# Minibinder design against a YopX domain protein from Savagea

Target, a YopX protein domain-containing protein from Savagea: MKSFRYWDEETKQMSEEAKDGAIAMERYPKKSADNQPLYEQDLVQLVQYDGLLRNEYFGVLKKQNGAFVVEDLGEGIVEINEEKAHIFKLGNIFENPDMIKNLRRSISGYYGC

Starting binder, 66 residues: SPSDENRAFAYFLLRYILENYRERLEAAEEGGEEEEAEAISADYERLYKIALRQSEAWQKIEEELQ

Predicted structure:
């Protein structure tokens, strides 16, 4: 499993090989709950437990101040509790550029109906 | 039980999202909006595959919590 994933904006290609001018994305240290590799800028569902309370988030996997976080679509920055968190990969912001907008629209309809 | 509710809630929200996509796809098709319909359909297919895998992964997570 490679330590980085790269996005070349000119060719619109994702690669494991570094290239000048490509956007580098660091690998998250654990696989998703369904055994998929995770990287910065992945769109994810984060589910984490606080006792019996289950918290759900949909957002972008990012690295801030040396730690991975999820920038939730509604709540902002959410810390990941690795021992109690389950992460599912939905896509990424480069290969799935419209997914954030579509997720927001669907989630807003769920709570705003 | 909390375990059953947690599984149903996670699957319910993603299922709600999928139903919303399907409704939007139908509306786009009825309105003749081909490009929008194709974009919605691509997202739907991706999310649907994730929902199938999530069900299996969730079952394993719950077994480990026992």
């Amino acid at each position: 499993m490679k330590s980085f994933r790269y996005w070349d904006e000119e060719t619109k290609q994702m690669s494991e090989e570094a290239k000048d001018g490509a956007i580098a994305m660091e690998r998250y240290p654990k696989k998703s709950a369904d055994n998929q590799p995770l990287y910065e800028q992945d769109l994810v569902q984060l589910v984490q437990y606080d006792g019996l309370l289950r918290n759900e988030y949909f957002g972008v996997l990012k690295k801030q101040n040396g730690a991975f976080v999820v920038e939730d679509l509604g709540e902002g920055i959410v810390e990941i509790n690795e021992e109690k968190a389950h992460i599912f990969k939905l896509g990424n912001i480069f290969e799935n550029p419209d997914m954030i907008k579509n997720l927001r629209r669907s989630i807003s309809g769920y709570y705003g109906c | 039980s909390p375990s059953d509710e947690n599984r149903a809630f996670a699957y319910f929200l993603l299922r709600y999202i999928l139903e919303n996509y399907r409704e939007r796809l139908e509306a786009a098709e009825e309105g003749g909006e081909e490009e929008e319909a194709e974009a919605i359909s691509a997202d739907y297919e991706r999310l649907y595959k994730i929902a199938l895998r999530q069900s299996e992964a969730w079952q394993k997570i719950e077994e480990e919590l026992q």

The site combines strands of the target, which display Q45, V47, Y49, R54, E56, F58, H86, F88 and L90, with a helical stretch from D98 to G109. Loop residues such as D34 and Y110 border it. All structures and outcomes here come from computation, and none has been measured. Each round changes the reference, meaning the best design so far, which at first is the starting binder.

## The strand face and its borders

Round 1 makes the swaps F12P/L13P in the binder's first helix. The starting design has no reliable pose, so neither old residue has contacts to report. With both prolines introduced, binding is predicted to improve, and the pair becomes the reference. P13 rests on the target's E56, F58 and Y110, while P12 only grazes Y110. Proline restricts the backbone and may redefine where the helix begins, though the two effects cannot be separated.

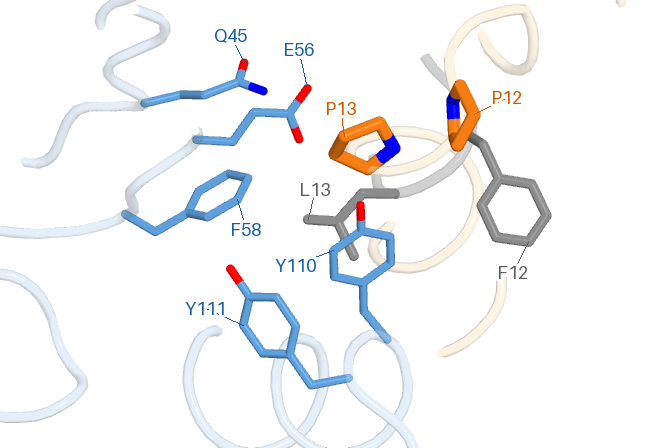
F12P/L13P near the target's E56, F58 and Y110, with old side chains gray, new ones orange and target residues blue. Only one of the repeated predictions is pictured each time, with dashes for its possible hydrogen bonds; a bond that most other predictions lack is treated as absent in the text.

Round 2 tries R53E in the second helix, where the arginine forms a salt bridge with the target's D34. Incorporating it is expected to reduce affinity, and R53 stays. The complex no longer has a dependable pose, probably because an attractive charge pair has become two acids.

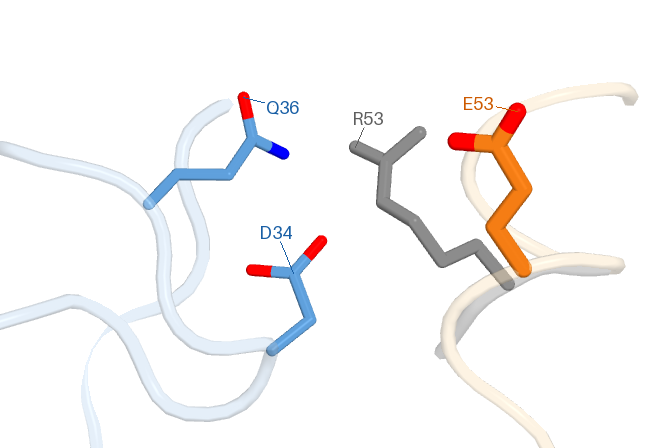
R53E beside the target's D34 and Q36.

Round 3 tries P13K, replacing the proline that lies against the target's E56, F58 and Y110. This variant is predicted to bind far more strongly and is carried forward. K13 keeps those partners, reaches I107, and hydrogen bonds to Y111 and, through the backbone, to E56. The binder's Y11 also settles onto the target's V47, R54 and E56, while its A57 and W58 leave F88. Lysine offers a long nonpolar stem and the backbone NH that proline lacks, and both plausibly help.

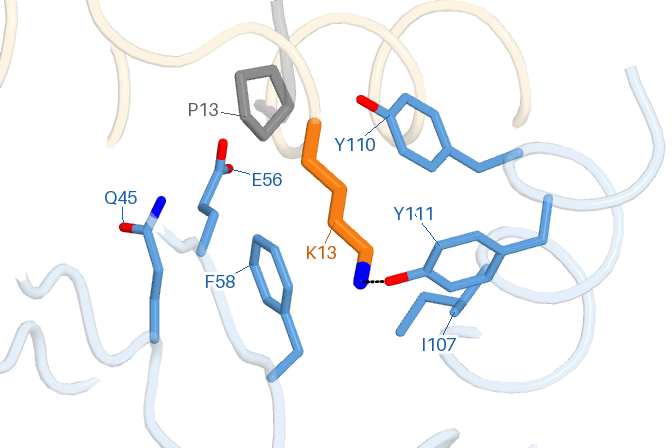
P13K among the target's E56, F58, I107, Y110 and Y111.

## The second helix and its neighbours

Round 4 combines A39R/I50L. A39 just brushes the target's N102, and I50 sits on its F88 and L90. Set against the reference, the pair comes out far worse in the prediction and is dropped. R39 hardly reaches D98 and L50 keeps the same partners, but the binder's I61 and E62 lose the target's F88 and Y49, respectively. Either swap could have shifted the helix.

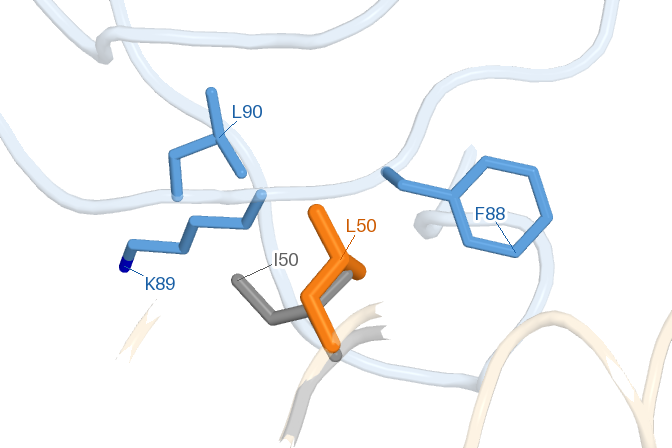
I50L beside the target's F88, K89 and L90.

Round 5 pairs A39S with W58F. The alanine skims the target's N102, and the tryptophan skims its R54. The prediction is that binding strengthens, so both swaps are kept. S39 hydrogen bonds to the target's D98 and N102, whereas the binder's F58 remains marginal and its E64 loses a hydrogen bond to H86. A small hydroxyl suits that polar patch, although serine is not tested alone.

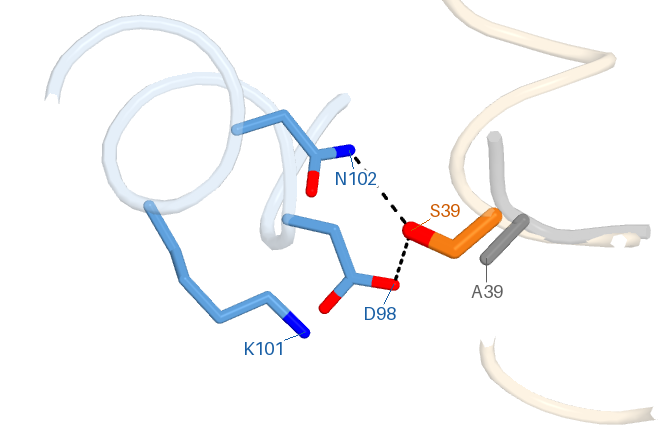
A39S facing the target's D98, K101 and N102.

Round 6 tries R46Q. The arginine hydrogen bonds to the backbone of the target's L90 and leans on M99. Computed affinity turns out about the same, and the reference stands. Glutamine keeps the hydrogen bond while giving up M99, which suggests that the positive charge is dispensable.

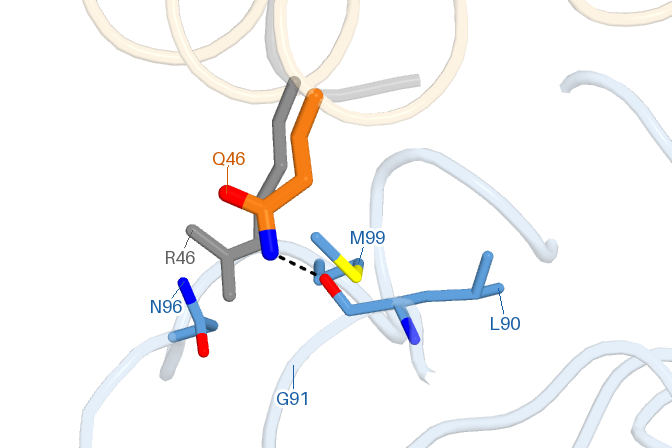
R46Q near the target's L90, G91, N96 and M99.

Round 7 combines K13N/Q66M. K13 spans the target's E56, F58, I107, Y110 and Y111, while Q66 has no lasting contact. If these are introduced, binding is predicted to weaken greatly, so neither is kept. N13 makes only glancing contacts, and the binder's Y11 leaves the target's V47, R54 and E56. M66 still finds no stable partner, making the short, polar asparagine the likelier cause.

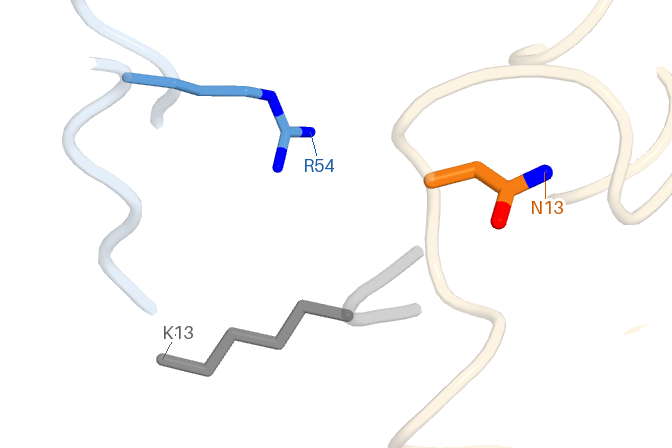
K13N near the target's R54, with the old binder laid onto the new pose.

Round 8 tries S39T/D43L. S39 hydrogen bonds to the target's D98 and N102, and D43 bonds to N102 while touching M99. Incorporating the pair is expected to reduce affinity sharply, and it is set aside. Both new residues still meet the target, but those hydrogen bonds vanish, and the binder's Y21 leaves L103 and S106. Nonpolar contact seems a poor substitute for hydrogen bonding on this patch.

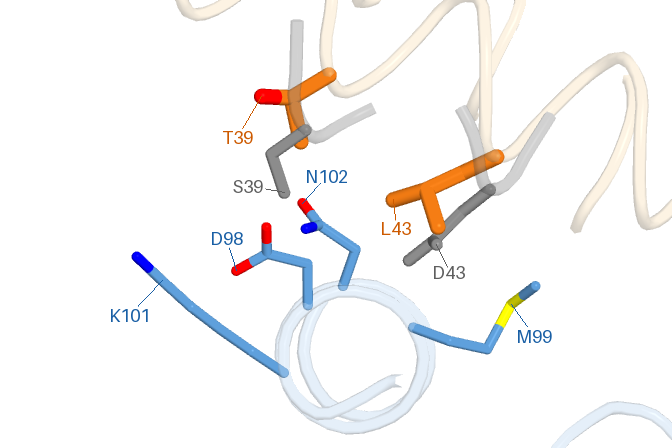
S39T/D43L against the target's D98, M99, K101 and N102.

Round 9 makes Q54G/E62D. Q54 hydrogen bonds to the target's Q45 and rests on F88, while E62 hydrogen bonds to its Y49 and forms a salt bridge with its R54. The variant is predicted to bind much more weakly and is discarded. G54 scarcely meets F88, and D62 has no persistent partner. Both swaps shorten the reach, and glycine may also destabilize the helix.

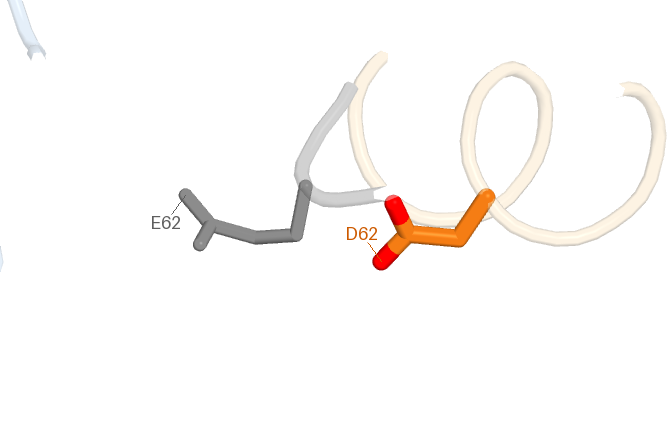
E62D with the old binder laid onto the new pose and no target residue close enough to draw.

Round 10 tries R24F/R46L. R24 hydrogen bonds to the target's S106 and N102 backbone but sits near the like charge of R105. R46 contacts the target's L90 and M99. The modelled comparison is roughly a tie, leaving the reference in place. F24 lies on R105 and S106, and L46 touches the target only lightly. New packing and relief of repulsion may offset the lost hydrogen bonds.

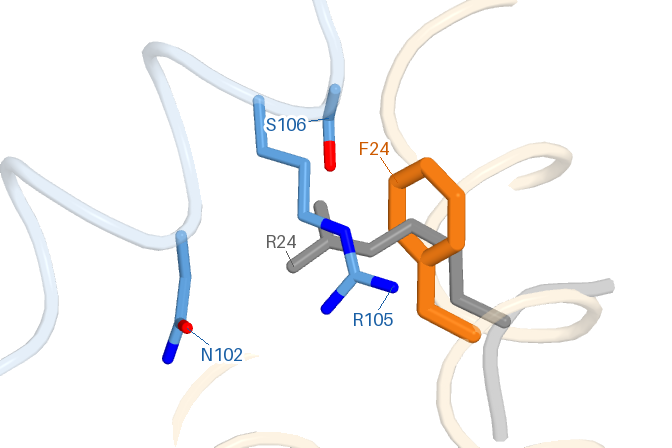
R24F beside the target's N102, R105 and S106.

## The strand edge around the target's E56

Round 11 combines L14M/A57V. L14 makes a backbone hydrogen bond to the target's E56 and sits on its F58, while A57 has no regular contact. The prediction is for stronger binding, and the pair becomes the reference. M14 keeps the same partners and V57 gains none, so the contacts do not explain the gain. Flexible methionine may simply fit the aromatic ring better.

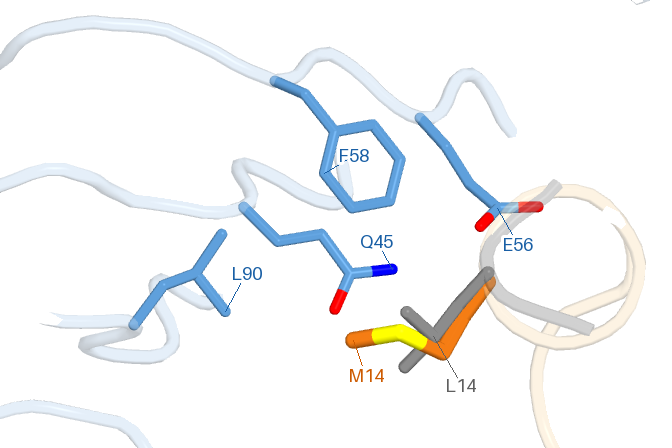
L14M near the target's Q45, E56, F58 and L90.

Round 12 tries K13P/M14L. Both current residues make backbone hydrogen bonds to the target's E56 and touch its F58, with K13 also reaching I107 and Y110. Predicted affinity turns out far lower, and the reference is retained. Both hydrogen bonds disappear, L14 makes only faint contact, and the binder's Y11 loses the target's V47, E56 and F88. The segment appears to loosen as a unit.

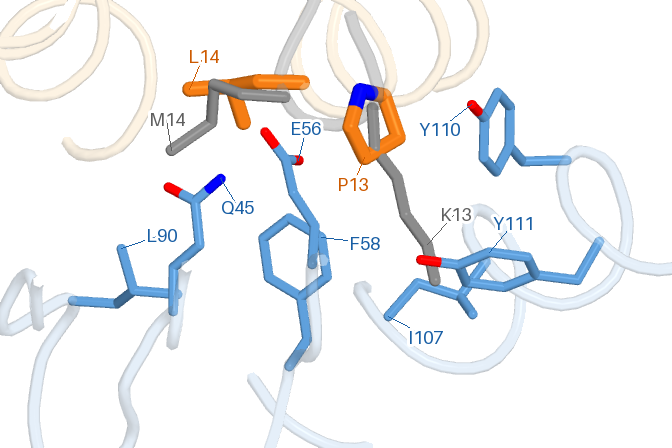
K13P/M14L near the target's Q45, E56, F58, I107 and Y110.

Round 13 pairs K13P with I40L. The lysine is bonded to the target's E56, and I40 is at the fringe of its N102. With these introduced, binding is predicted to weaken, so neither stays. L40 meets N102 more fully, but P13 lacks the E56 bond and the I107 contact, and the binder's Y11 again loses partners. The small gain in packing apparently cannot compensate.

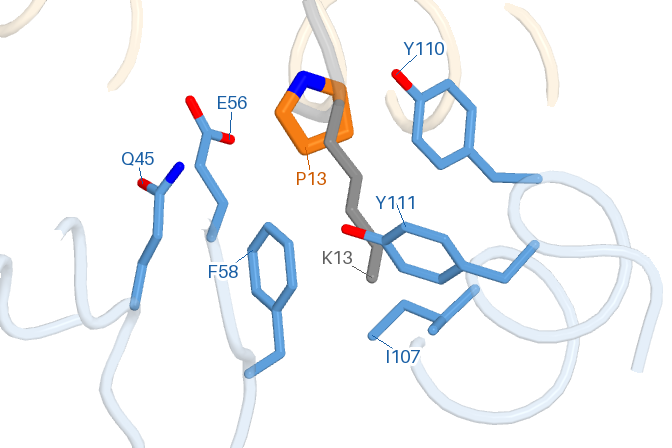
K13P beside the target's E56, F58, I107 and Y110.

Round 14 makes S39Y/Q54V. S39 hydrogen bonds to the target's D98 and N102, and Q54 to its Q45. Incorporating them is expected to cut affinity greatly, and both are dropped. Y39 and V54 lie against D98 and F88, respectively, without those bonds, and the binder's Y11 is again dislodged. Tyrosine may be too bulky for serine's role, and valine has no polar group, but their shares of the loss are unknown.

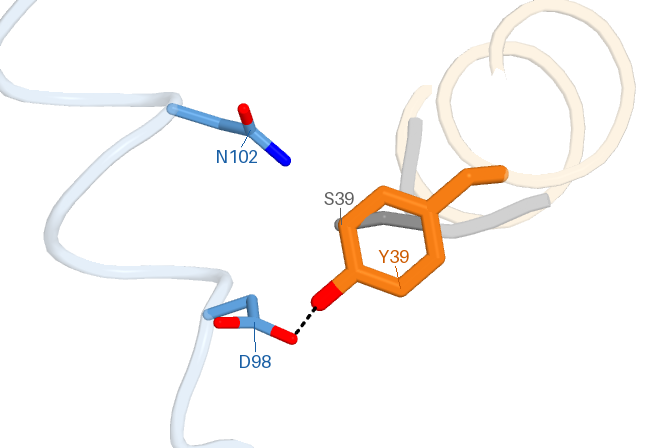
S39Y facing the target's D98 and N102.

Round 15 tests K13P alone, removing the lysine that contacts the target's E56, F58, I107 and Y110. The variant is predicted to bind more weakly, so K13 stays. The E56 bond, the I107 contact and much of the binder's Y11 packing are lost, showing that this swap suffices to disturb the segment. The larger drop in round 12 suggests that M14 contributes too, at least beside proline.

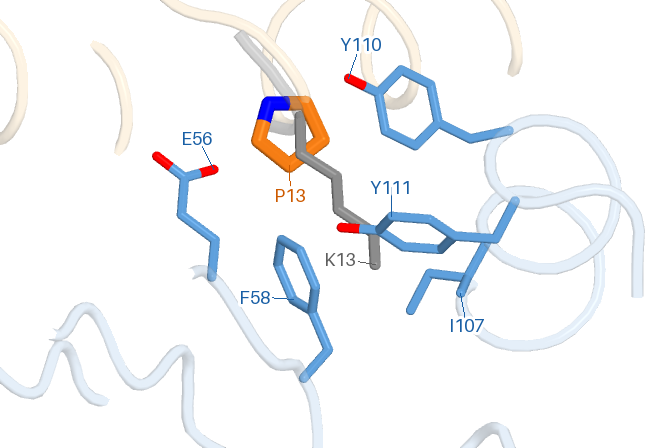
K13P among the target's E56, F58, I107, Y110 and Y111.

Round 16 tries Y11S in the loop before the first helix, where the tyrosine covers the target's V47, R54, E56 and F88. Against the reference, modelled binding is worse, and Y11 is kept. Serine hydrogen bonds to the target's Q45 and E56, but the binder's M14 loses its E56 bond and its I61 leaves F88. The broad ring probably steadies the pose in a way a small polar group cannot.

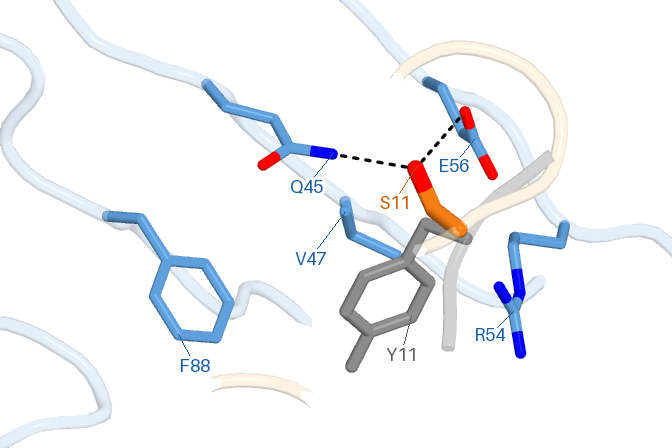
Y11S over the target's Q45, V47, R54, E56 and F88.

## Around the target's L90 and H86

Round 17 revisits R46Q, with the arginine now only resting on the target's M99. The prediction is that binding is essentially unchanged, and R46 remains. Q46 hydrogen bonds to the target's N96 and L90 backbone. These bonds may merely balance the lost packing, consistent with a tolerant position.

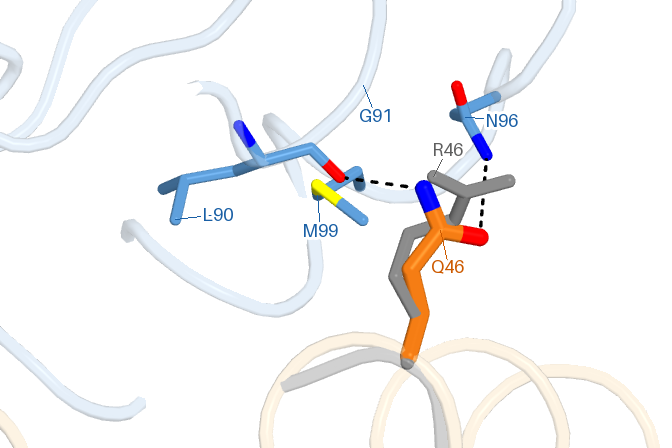
R46Q beside the target's L90, G91, N96 and M99.

Round 18 combines S1I/I61L. S1 has no consistent contact, while I61 nestles against the target's A33, H86 and F88 and makes a backbone hydrogen bond to H86. Computed affinity turns out about level, so the reference holds. I1 finds no partner and L61 preserves every contact, suggesting that either aliphatic shape fits here.

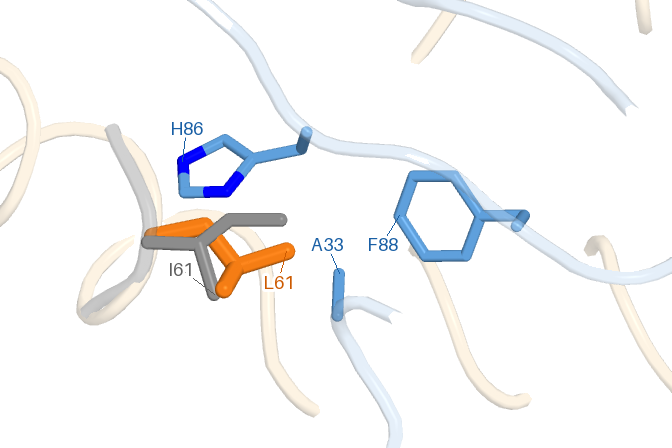
I61L against the target's A33, H86 and F88.

## What the target favors

The best design is the one from round 11, carrying F12P/L13K/L14M/A39S/A57V/W58F. It has a confidently modelled interface and is predicted to bind far better than the start.

Its sequence: SPSDENRAFAYPKMRYILENYRERLEAAEEGGEEEEAESISADYERLYKIALRQSEVFQKIEEELQ

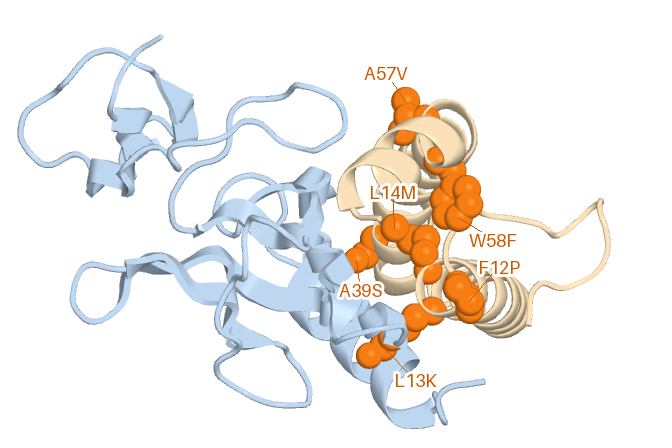
The whole final complex, with the target pale blue, the binder pale orange and side chains that differ from the start as orange spheres.

The predictions favor a binder that holds the strand edge with three neighbouring residues. Position 11 wants a broad aromatic side chain over the target's V47, R54, E56 and F88. Positions 13 and 14 do best as long, flexible lysine and methionine, covering the target's F58 and making backbone hydrogen bonds to E56. The binder's Y16, I17, N20 and Y21, never varied, extend this contact along the target's helix.

On the second helix, the predictions favor a positive charge at 53, opposite the target's D34. Evidence from paired swaps also supports small hydrogen-bonding residues at 39 and 43 for the target's D98 and N102, and longer polar ones at 54 and 62 for its Q45 and Y49. The binder's L47, I50, I61 and L65 supply nonpolar packing on the strands. Position 46 appears tolerant, 61 accepts leucine, and 24 may accept an aromatic ring.

The changes to avoid, by these predictions, are serine at 11, proline or asparagine in place of K13, and an acid at 53. Added bulk at 39 and the loss of polar partners at 43, 54 or 62 also look unfavorable, though each was seen only alongside another swap.